Mutations in a nanobody designed against a sigma-70 region 2 domain-containing protein

The starting design is a nanobody (VHH) that sets its three CDR loops against a mostly helical surface of an RNA polymerase sigma-70 region 2 domain-containing protein from a Flavobacteriales bacterium. All structures and binding effects described here are model predictions, not experimental findings.

Target sequence: MSDQELLEGLRAHDRKVVERVYELVRPGLIKYVRDNSGTRDEALDIIQEAMLVAYLHITGPDFALTSALGTYVQGIGRNLWLKHLERYKKRYTPESHLRRSDNEA

Starting nanobody sequence: EVQLVESGGGLVQPGGSLRLSCAASGYDFMFLNVGWYRQAPGKGREFVAAIKASGGTNYADSVKGRFTISRDNSKNTVYLQMNSLRAEDTAVYYCAAELVTLRGWEYWGQGTQVTVSS

Here is the predicted structure of the unmutated complex.
């Protein structure tokens, strides 16, 4: 599947394309996070965040790839992990986030 | 925009089982963390279980071993299998969701009643 087909599929909410992009970036991001003080579960969370951020960027009508799509998404994931190491390793957990939503109402 | 619709509530005897469903509409289901909360009359809303977009699960201590949360991304649906139900499980059960990059609740269903009585 070409990068243009992947881009078009993401814009069209094609589940097969989203799964294909996920599989493209999964091994590299798991390795990166585990090599940099993280767990496999934390890597899986980062991949989901990276996919969403990438999706929001590329669904704009003027977006154009200057690299392979997998490379683009992987870069997002690495940056999110570095920010996680600086900001969240002491305070944030996904369960705490969901449980605290009642308190913010 | 995400809309959540719960179903599967009802009346059940102690020791019985129910399966709740939370159907999500919208293209972003696979980026949602989804959870279940419950509220008994006169009480605050309490956490029951959650499943992350990445697949990780978490449960309140009071339901561990009895309830199982799961998701089916092909159906945009999260399930809560409730076994060995007790009177104290009687409540309105709410499905809640958040995008993986946001904090806090953004999306809530209208709730489904679960009543456990003889």
């Amino acid at each position: 599947m070409s990068d243009q087909e992947l881009l078009e599929g993401l814009r069209a909410h094609d589940r097969k394309v989203v799964e294909r992009v996920y599989e493209l970036v999964r091994p590299g991001l798991i390795k990166y996070v585990r090599d940099n003080s993280g767990t496999r579960d934390e890597a899986l969370d980062i991949i989901q965040e990276a996919m969403l951020v990438a999706y929001l960027h590329i669904t704009g009508p003027d977006f154009a790839l200057t690299s392979a799509l997998g490379t683009y998404v992987q870069g997002i994931g690495r940056n999110l992990w570095l920010k996680h190491l600086e900001r969240y390793k002491k305070r944030y957990t996904p369960e705490s986030h969901l449980r605290r939503s009642d308190n913010e109402a | 925009e995400v809309q959540l619709v719960e179903s599967g509530g009802g009346l059940v005897q102690p020791g019985g089982s129910l399966r709740l469903s939370c159907a999500a509409s919208g293209y972003d289901f696979m980026f949602l963390n989804v959870g279940w909360y419950r509220q008994a009359p006169g009480k605050g809303r309490e956490f029951v279980a959650a499943i992350k977009a990445s697949g990780g699960t978490n449960y309140a201590d009071s339901v561990k071993g009895r309830f199982t949360i799961s998701r089916d991304n092909s159906k945009n649906t999260v399930y809560l299998q409730m076994n060995s139900l007790r009177a104290e499980d009687t409540a309105v059960y709410y499905c809640a969701a958040e995008l993986v990059t946001l904090r806090g609740w953004e999306y809530w269903g209208q709730g489904t009643q679960v009543t456990v009585s003889s």

Numbering runs sequentially along each chain and follows no antibody scheme. In CDR1, Y27 lies against target H13 and Y55, M30 against target V18, and F31 against target M51 and L52. In CDR2, K52 and S54 engage target D45, and A53 meets target Q48. In CDR3, L99, V100 and T101 gather around target L52, while W105 reaches target A105. Framework residues N73 and N76 hydrogen-bond to target R15.

Every mutation is in the nanobody. Each trial is made from and compared with the parent, the best design so far, and its mutations are kept only if predicted binding improves.

Trial 1 combines N58E in CDR2 with R103L in CDR3. N58 has no lasting contact with the target, and R103 only grazes target E104. With these mutations, predicted binding weakens. The model cannot place the variant reliably. Both mutations make the nanobody more negative, which may suit this acidic site poorly, but their effects cannot be separated.

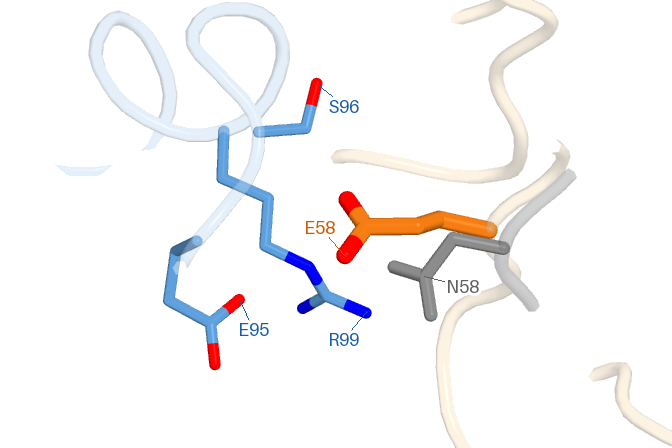
N58E is shown near target E95, S96 and R99, with the old side chain gray, the new one orange and target residues blue. Here and below, any dashes link polar atoms that lie close in one sampled model; the discussion ignores those that don't recur across predictions.

Trial 2 pairs V100Q with R103T, both in CDR3. V100 rests against target Q48, E49 and L52, while R103 is peripheral. It seems from the predictions that this variant binds less strongly than the parent. No dependable binding mode emerges. A longer, polar glutamine may fit poorly beside target L52, and losing the arginine could also contribute.

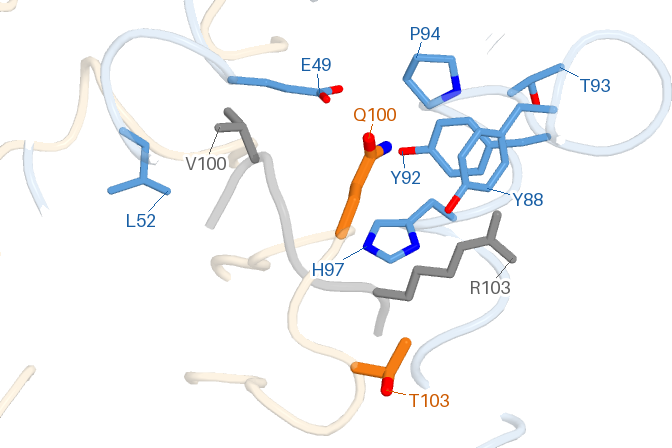
V100Q and R103T are overlaid on the parent's pose near target E49, L52, Y92 and H97.

Trial 3 makes K52M and R103F, replacing the CDR2 lysine that forms a salt bridge with target D45 and the arginine near target E104. If both are introduced, the predicted verdict is severe impairment. The variant's position on the target is uncertain. Methionine cannot form a salt bridge, a plausible cause, although a second positive charge is lost at the same time.

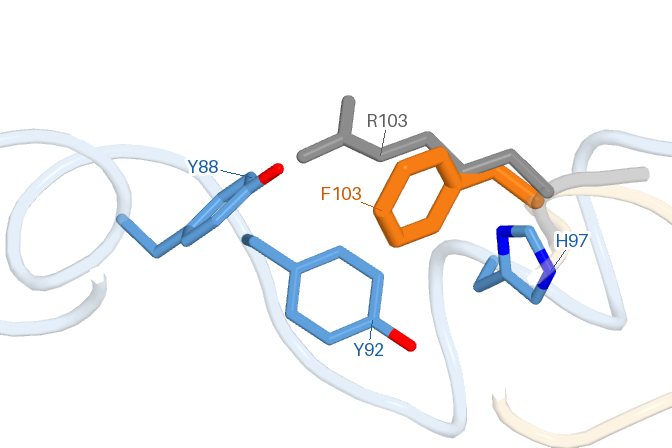
R103F is overlaid on the parent's pose near target Y88, Y92 and H97.

Trial 4 tests V100Y alone, at the valine that touches target Q48, E49 and L52. Predicted affinity, with the parent as reference, decreases. The new contacts cannot be read with confidence, but an aromatic ring is probably too bulky for a spot where valine sits close against the helix.

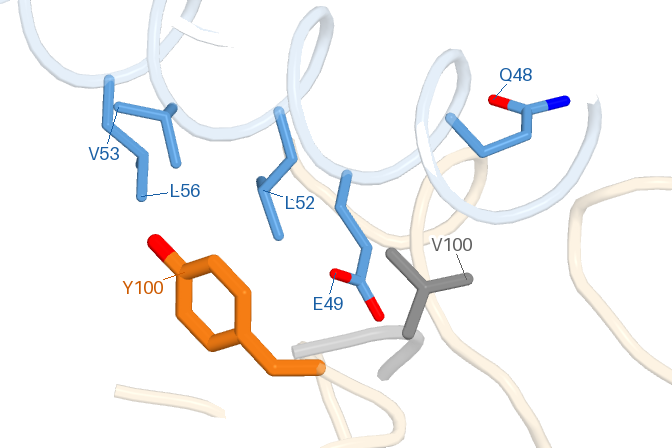
V100Y is shown with target Q48, E49, L52, V53 and L56.

Trial 5 combines F31I with K52R. F31 covers target M51 and L52, and K52 pairs with target D45. Benchmarked against the parent, the variant ranks far lower for predicted binding. It has no well-defined placement. Both substitutions keep the chemical class, so shape may matter: isoleucine lacks the broad ring, and arginine presents its charge differently. Either could be responsible.

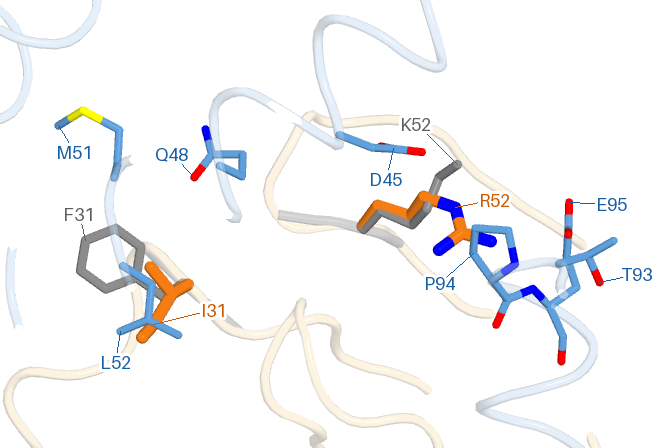
F31I and K52R are overlaid on the parent's pose near target D45, Q48, M51 and L52.

Trial 6 makes V34F, at a CDR1 position with no regular target contact. With V34F, predicted binding holds steady. The phenylalanine also stays clear of the target, which likely explains the neutral result. It is not carried forward from this trial.

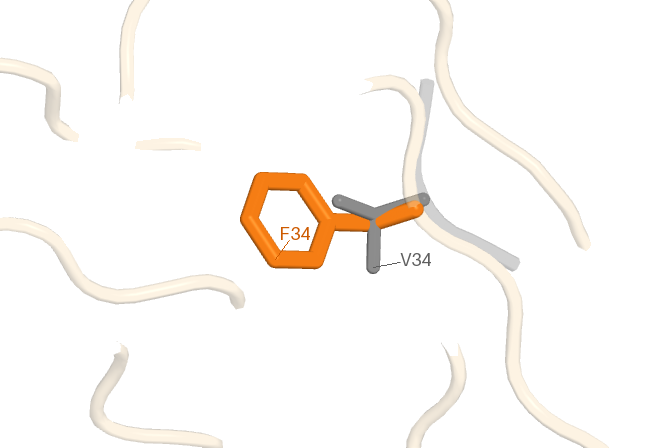
V34F is shown with no target residue close enough to draw.

Trial 7 changes two CDR3 neighbors through R103L and G104E. Both original residues brush target E104. The variant appears, in the model, to bind less strongly than the parent. Its docking is unresolved. Removing a positive charge and adding a negative one near a target glutamate may be unfavorable, as may losing glycine's flexibility.

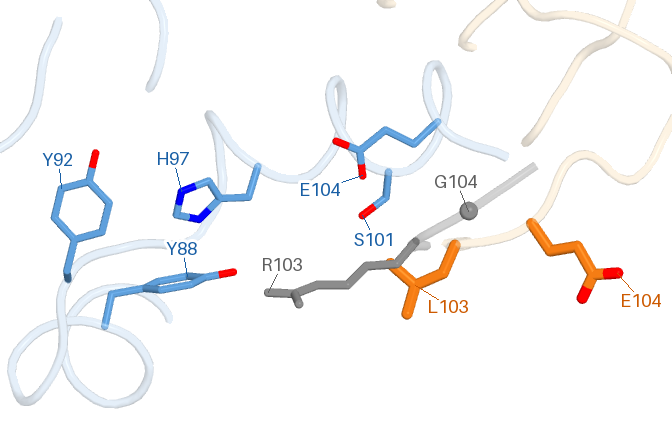
R103L and G104E are shown with target Y88, Y92, H97, S101 and E104.

Trial 8 tests R103W alone, at the arginine that lightly touches target E104. If it is introduced, the expected result is impaired binding. The model finds no trustworthy arrangement for the complex. Every replacement tried here is uncharged and belongs to a variant predicted to be weaker, suggesting that the charge helps despite little direct contact. Only this trial isolates the position.

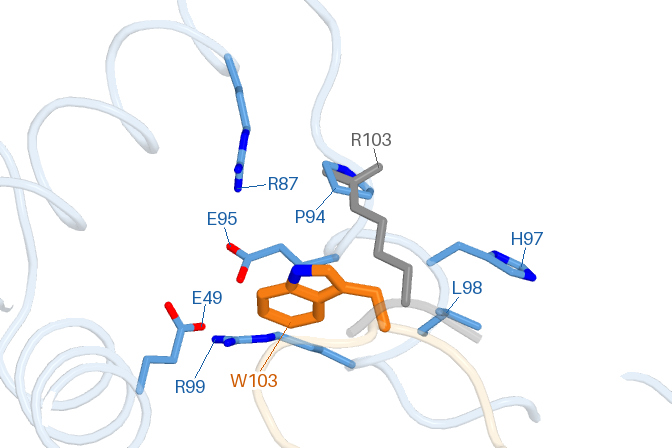
R103W is shown with target E49, R87, E95, H97 and nearby residues.

Trial 9 tests G104L alone, at the glycine that skims target E104. Computed affinity decreases relative to the parent. The variant does not settle convincingly on the target. Together with trial 7, this suggests that the loop needs glycine's backbone freedom or has little room for a side chain here.

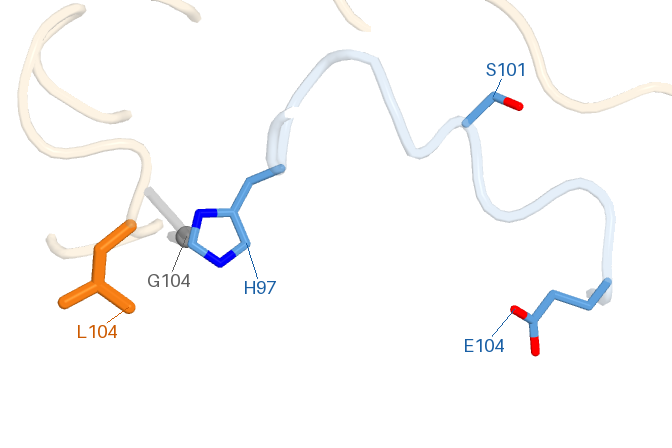
G104L is shown with target H97, S101 and E104.

Trial 10 pairs N33G in CDR1 with S54V in CDR2. N33 has marginal contact with target L98, while S54 lies against target L44 and D45 and hydrogen-bonds to the latter. Against the parent, the variant ranks lower for predicted binding. Its binding mode is unclear. Valine has no hydroxyl to offer target D45, and glycine may loosen CDR1, so both are possible causes.

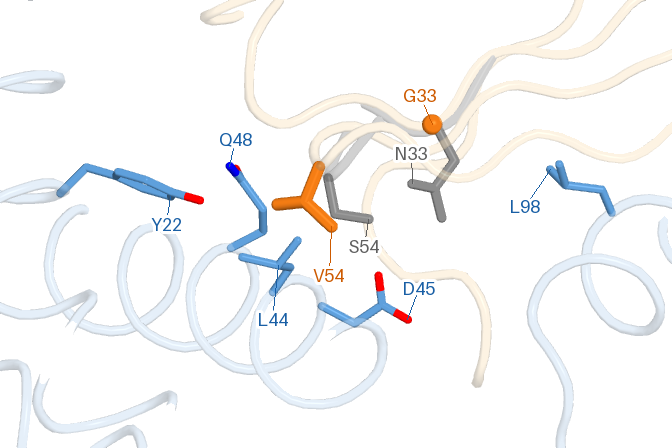
S54V and N33G are overlaid on the parent's pose near target Y22, L44, D45, Q48 and L98.

Trial 11 makes E106K, at a CDR3 glutamate with no persistent target contact. With E106K, predicted binding improves, and the variant becomes the parent. The nanobody shifts on the target, but the lysine gains no lasting partner, so direct contacts do not explain the gain. Reversing the charge may favor association with the acidic site.

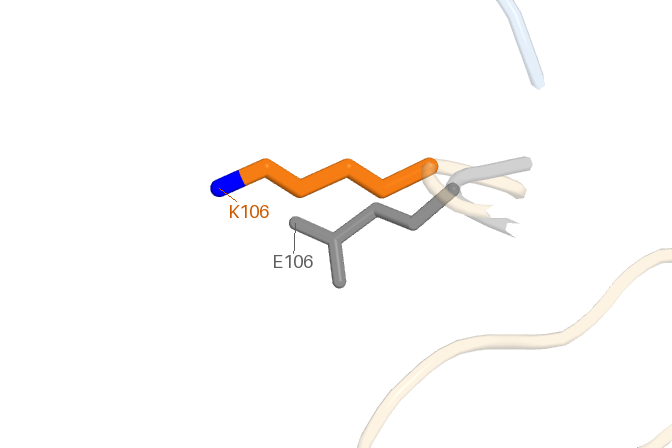
E106K is shown with no target residue within drawing range.

Trial 12 combines E98D and V100L in CDR3. Nanobody E98 grazes target L98, and V100 sits against target Q48, E49 and L52. This variant seems, by prediction, to bind much less strongly than the parent. No reliable pose is obtained. Leucine is hydrophobic like valine but longer, so the result fits a tight space at position 100, although the shortened acid may share responsibility.

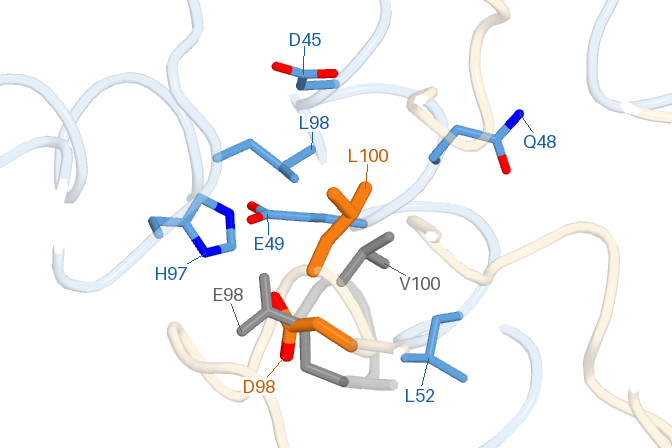
V100L and E98D are shown with target D45, Q48, E49, L52, H97 and L98.

Trial 13 makes D28T in CDR1 and N58Y in CDR2, where neither original residue keeps up a target contact. If both are introduced, the predicted verdict is a large improvement, and this variant becomes the parent. Y58 now lies against target E95 and L98, T28 remains free, and nanobody Y27 loses contact with target Y55. The added aromatic surface may help, as may removing another negative charge, but neither mutation is tested alone.

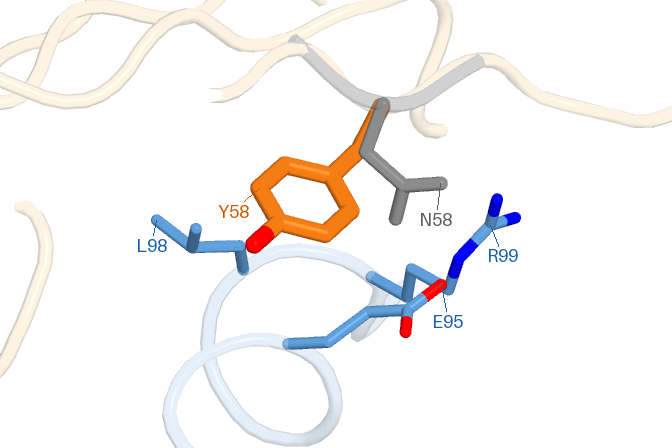
N58Y is shown with target E95, L98 and R99.

Trial 14 pairs S54N with V100E. S54 hydrogen-bonds to target D45, and V100 contacts target Q48, E49 and L52. Predicted affinity falls sharply from that of the parent. The variant cannot be positioned with confidence. A glutamate beside target E49 would probably be repelled, and asparagine may not reproduce serine's short hydrogen-bonding reach.

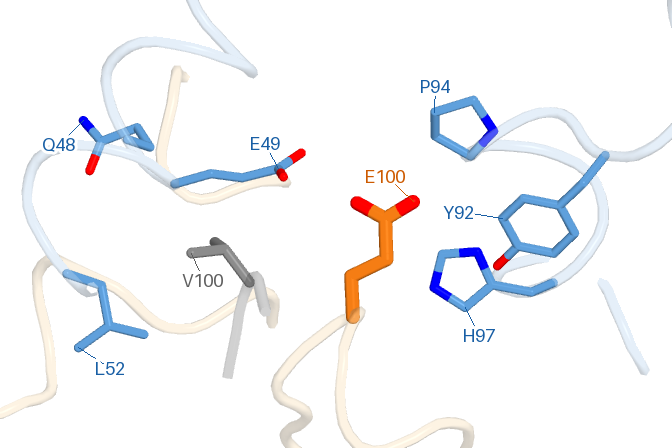
V100E is overlaid on the parent's pose near target Q48, E49, L52 and H97.

Trial 15 combines V34F with E98K. V34 is away from the target, while in the current parent E98 rests on target H97 and hydrogen-bonds to it. Benchmarked against the parent, the variant ranks higher for predicted binding, and both mutations are kept. The pose changes, and neither new residue holds a target contact. Since V34F was neutral in an earlier background, the charge reversal is the likelier contributor, though this is not isolated.

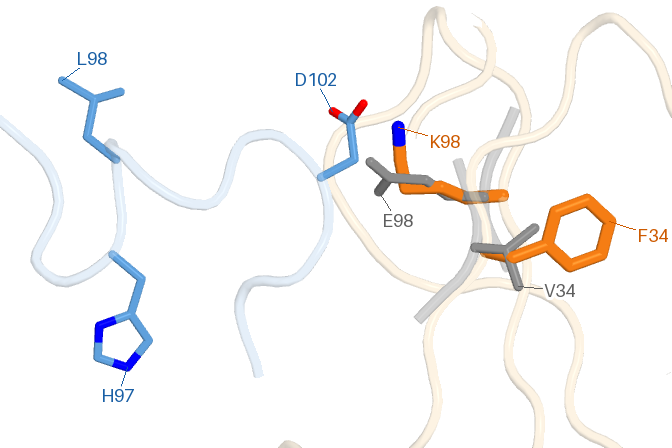
E98K and V34F are shown with target H97, L98 and D102.

Trial 16 makes Y27W in CDR1 and T101V in CDR3. Y27 touches target H13, and T101 touches target E49 and L52. With these mutations, predicted binding weakens greatly. W27 reaches both target H13 and Y55, and V101 keeps the threonine's partners. However, nanobody M30 loses target E19, and nanobody F31 loses target V18 and Y55. The larger ring may displace its CDR1 neighbors, and the missing threonine hydroxyl may also matter.

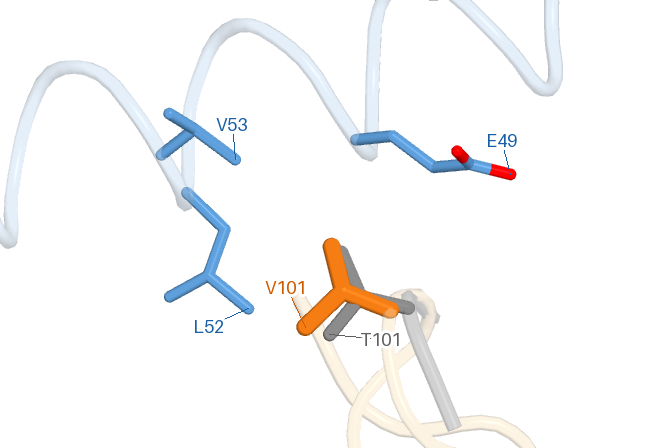
T101V is shown with target E49, L52 and V53.

Trial 17 tests Y58V. In the current parent's pose, Y58 no longer maintains a target contact. It seems that the variant binds about as strongly as the parent in the model, so the tyrosine stays. The nanobody moves, and V58 just reaches target L98. An aromatic ring here is apparently dispensable in this background, which cautions against crediting it with the whole gain in trial 13.

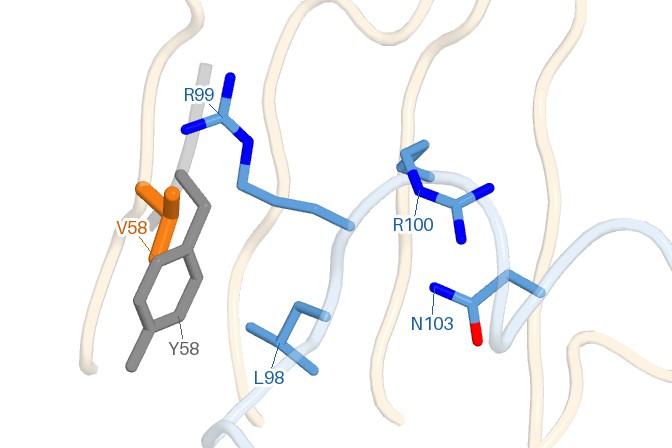
Y58V is shown with target L98, R99, R100 and N103.

Trial 18 tests L99V, at a CDR3 leucine that leans on target L52. If it is introduced, the predicted verdict is strong impairment. V99 still touches target L52, but the nanobody repositions: Y27 gains target Y55 and T28 gains target L52, while M30 loses target E19 and S54 loses its contact and hydrogen bond with target D45. Leucine's length probably sets a spacing that keeps the other loops engaged.

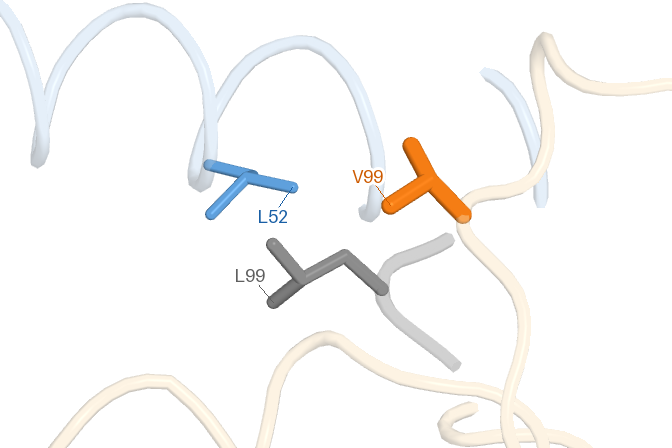
L99V is shown with target L52.

The best design overall is the trial 15 variant, carrying D28T, V34F, N58Y, E98K and E106K. It is predicted to bind far better than the starting design, with a confidently modelled interface.

Final nanobody sequence: EVQLVESGGGLVQPGGSLRLSCAASGYTFMFLNFGWYRQAPGKGREFVAAIKASGGTYYADSVKGRFTISRDNSKNTVYLQMNSLRAEDTAVYYCAAKLVTLRGWKYWGQGTQVTVSS

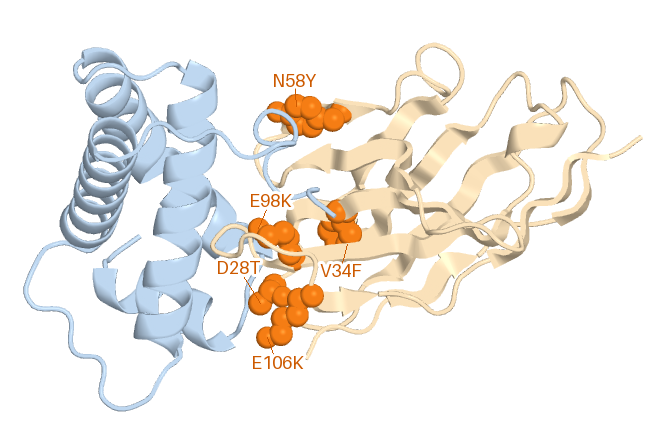
The final complex is shown with the target pale blue, the nanobody pale orange and the side chains that differ from the start as orange spheres.

The predictions favor a binder that preserves a close fit around target L52. Aromatic F31 covers target V18, M51, L52 and Y55, while L99, V100 and T101 close in from CDR3. Position 99 favors leucine over the shorter valine, and position 100 appears to need a compact hydrophobic side chain. At target D45, the favored arrangement is lysine at 52 for the salt bridge and serine at 54 for the hydrogen bond, with small A53 against target Q48. Nanobody Y27, M30 and W105 complete the edges at target H13, E19 and N103. Much of the evidence for these preferences comes from paired mutations.

Around that core, the predictions favor fewer acidic and more basic residues. None of the five retained mutations holds a direct contact in the final complex, so their benefit is probably indirect, through charge or loop positioning. The changes to avoid are enlarging V100, shortening L99, giving up R103 or G104, and disturbing the residues that hold target D45. Even a conservative substitution can be costly in the model when it moves the neighboring loops.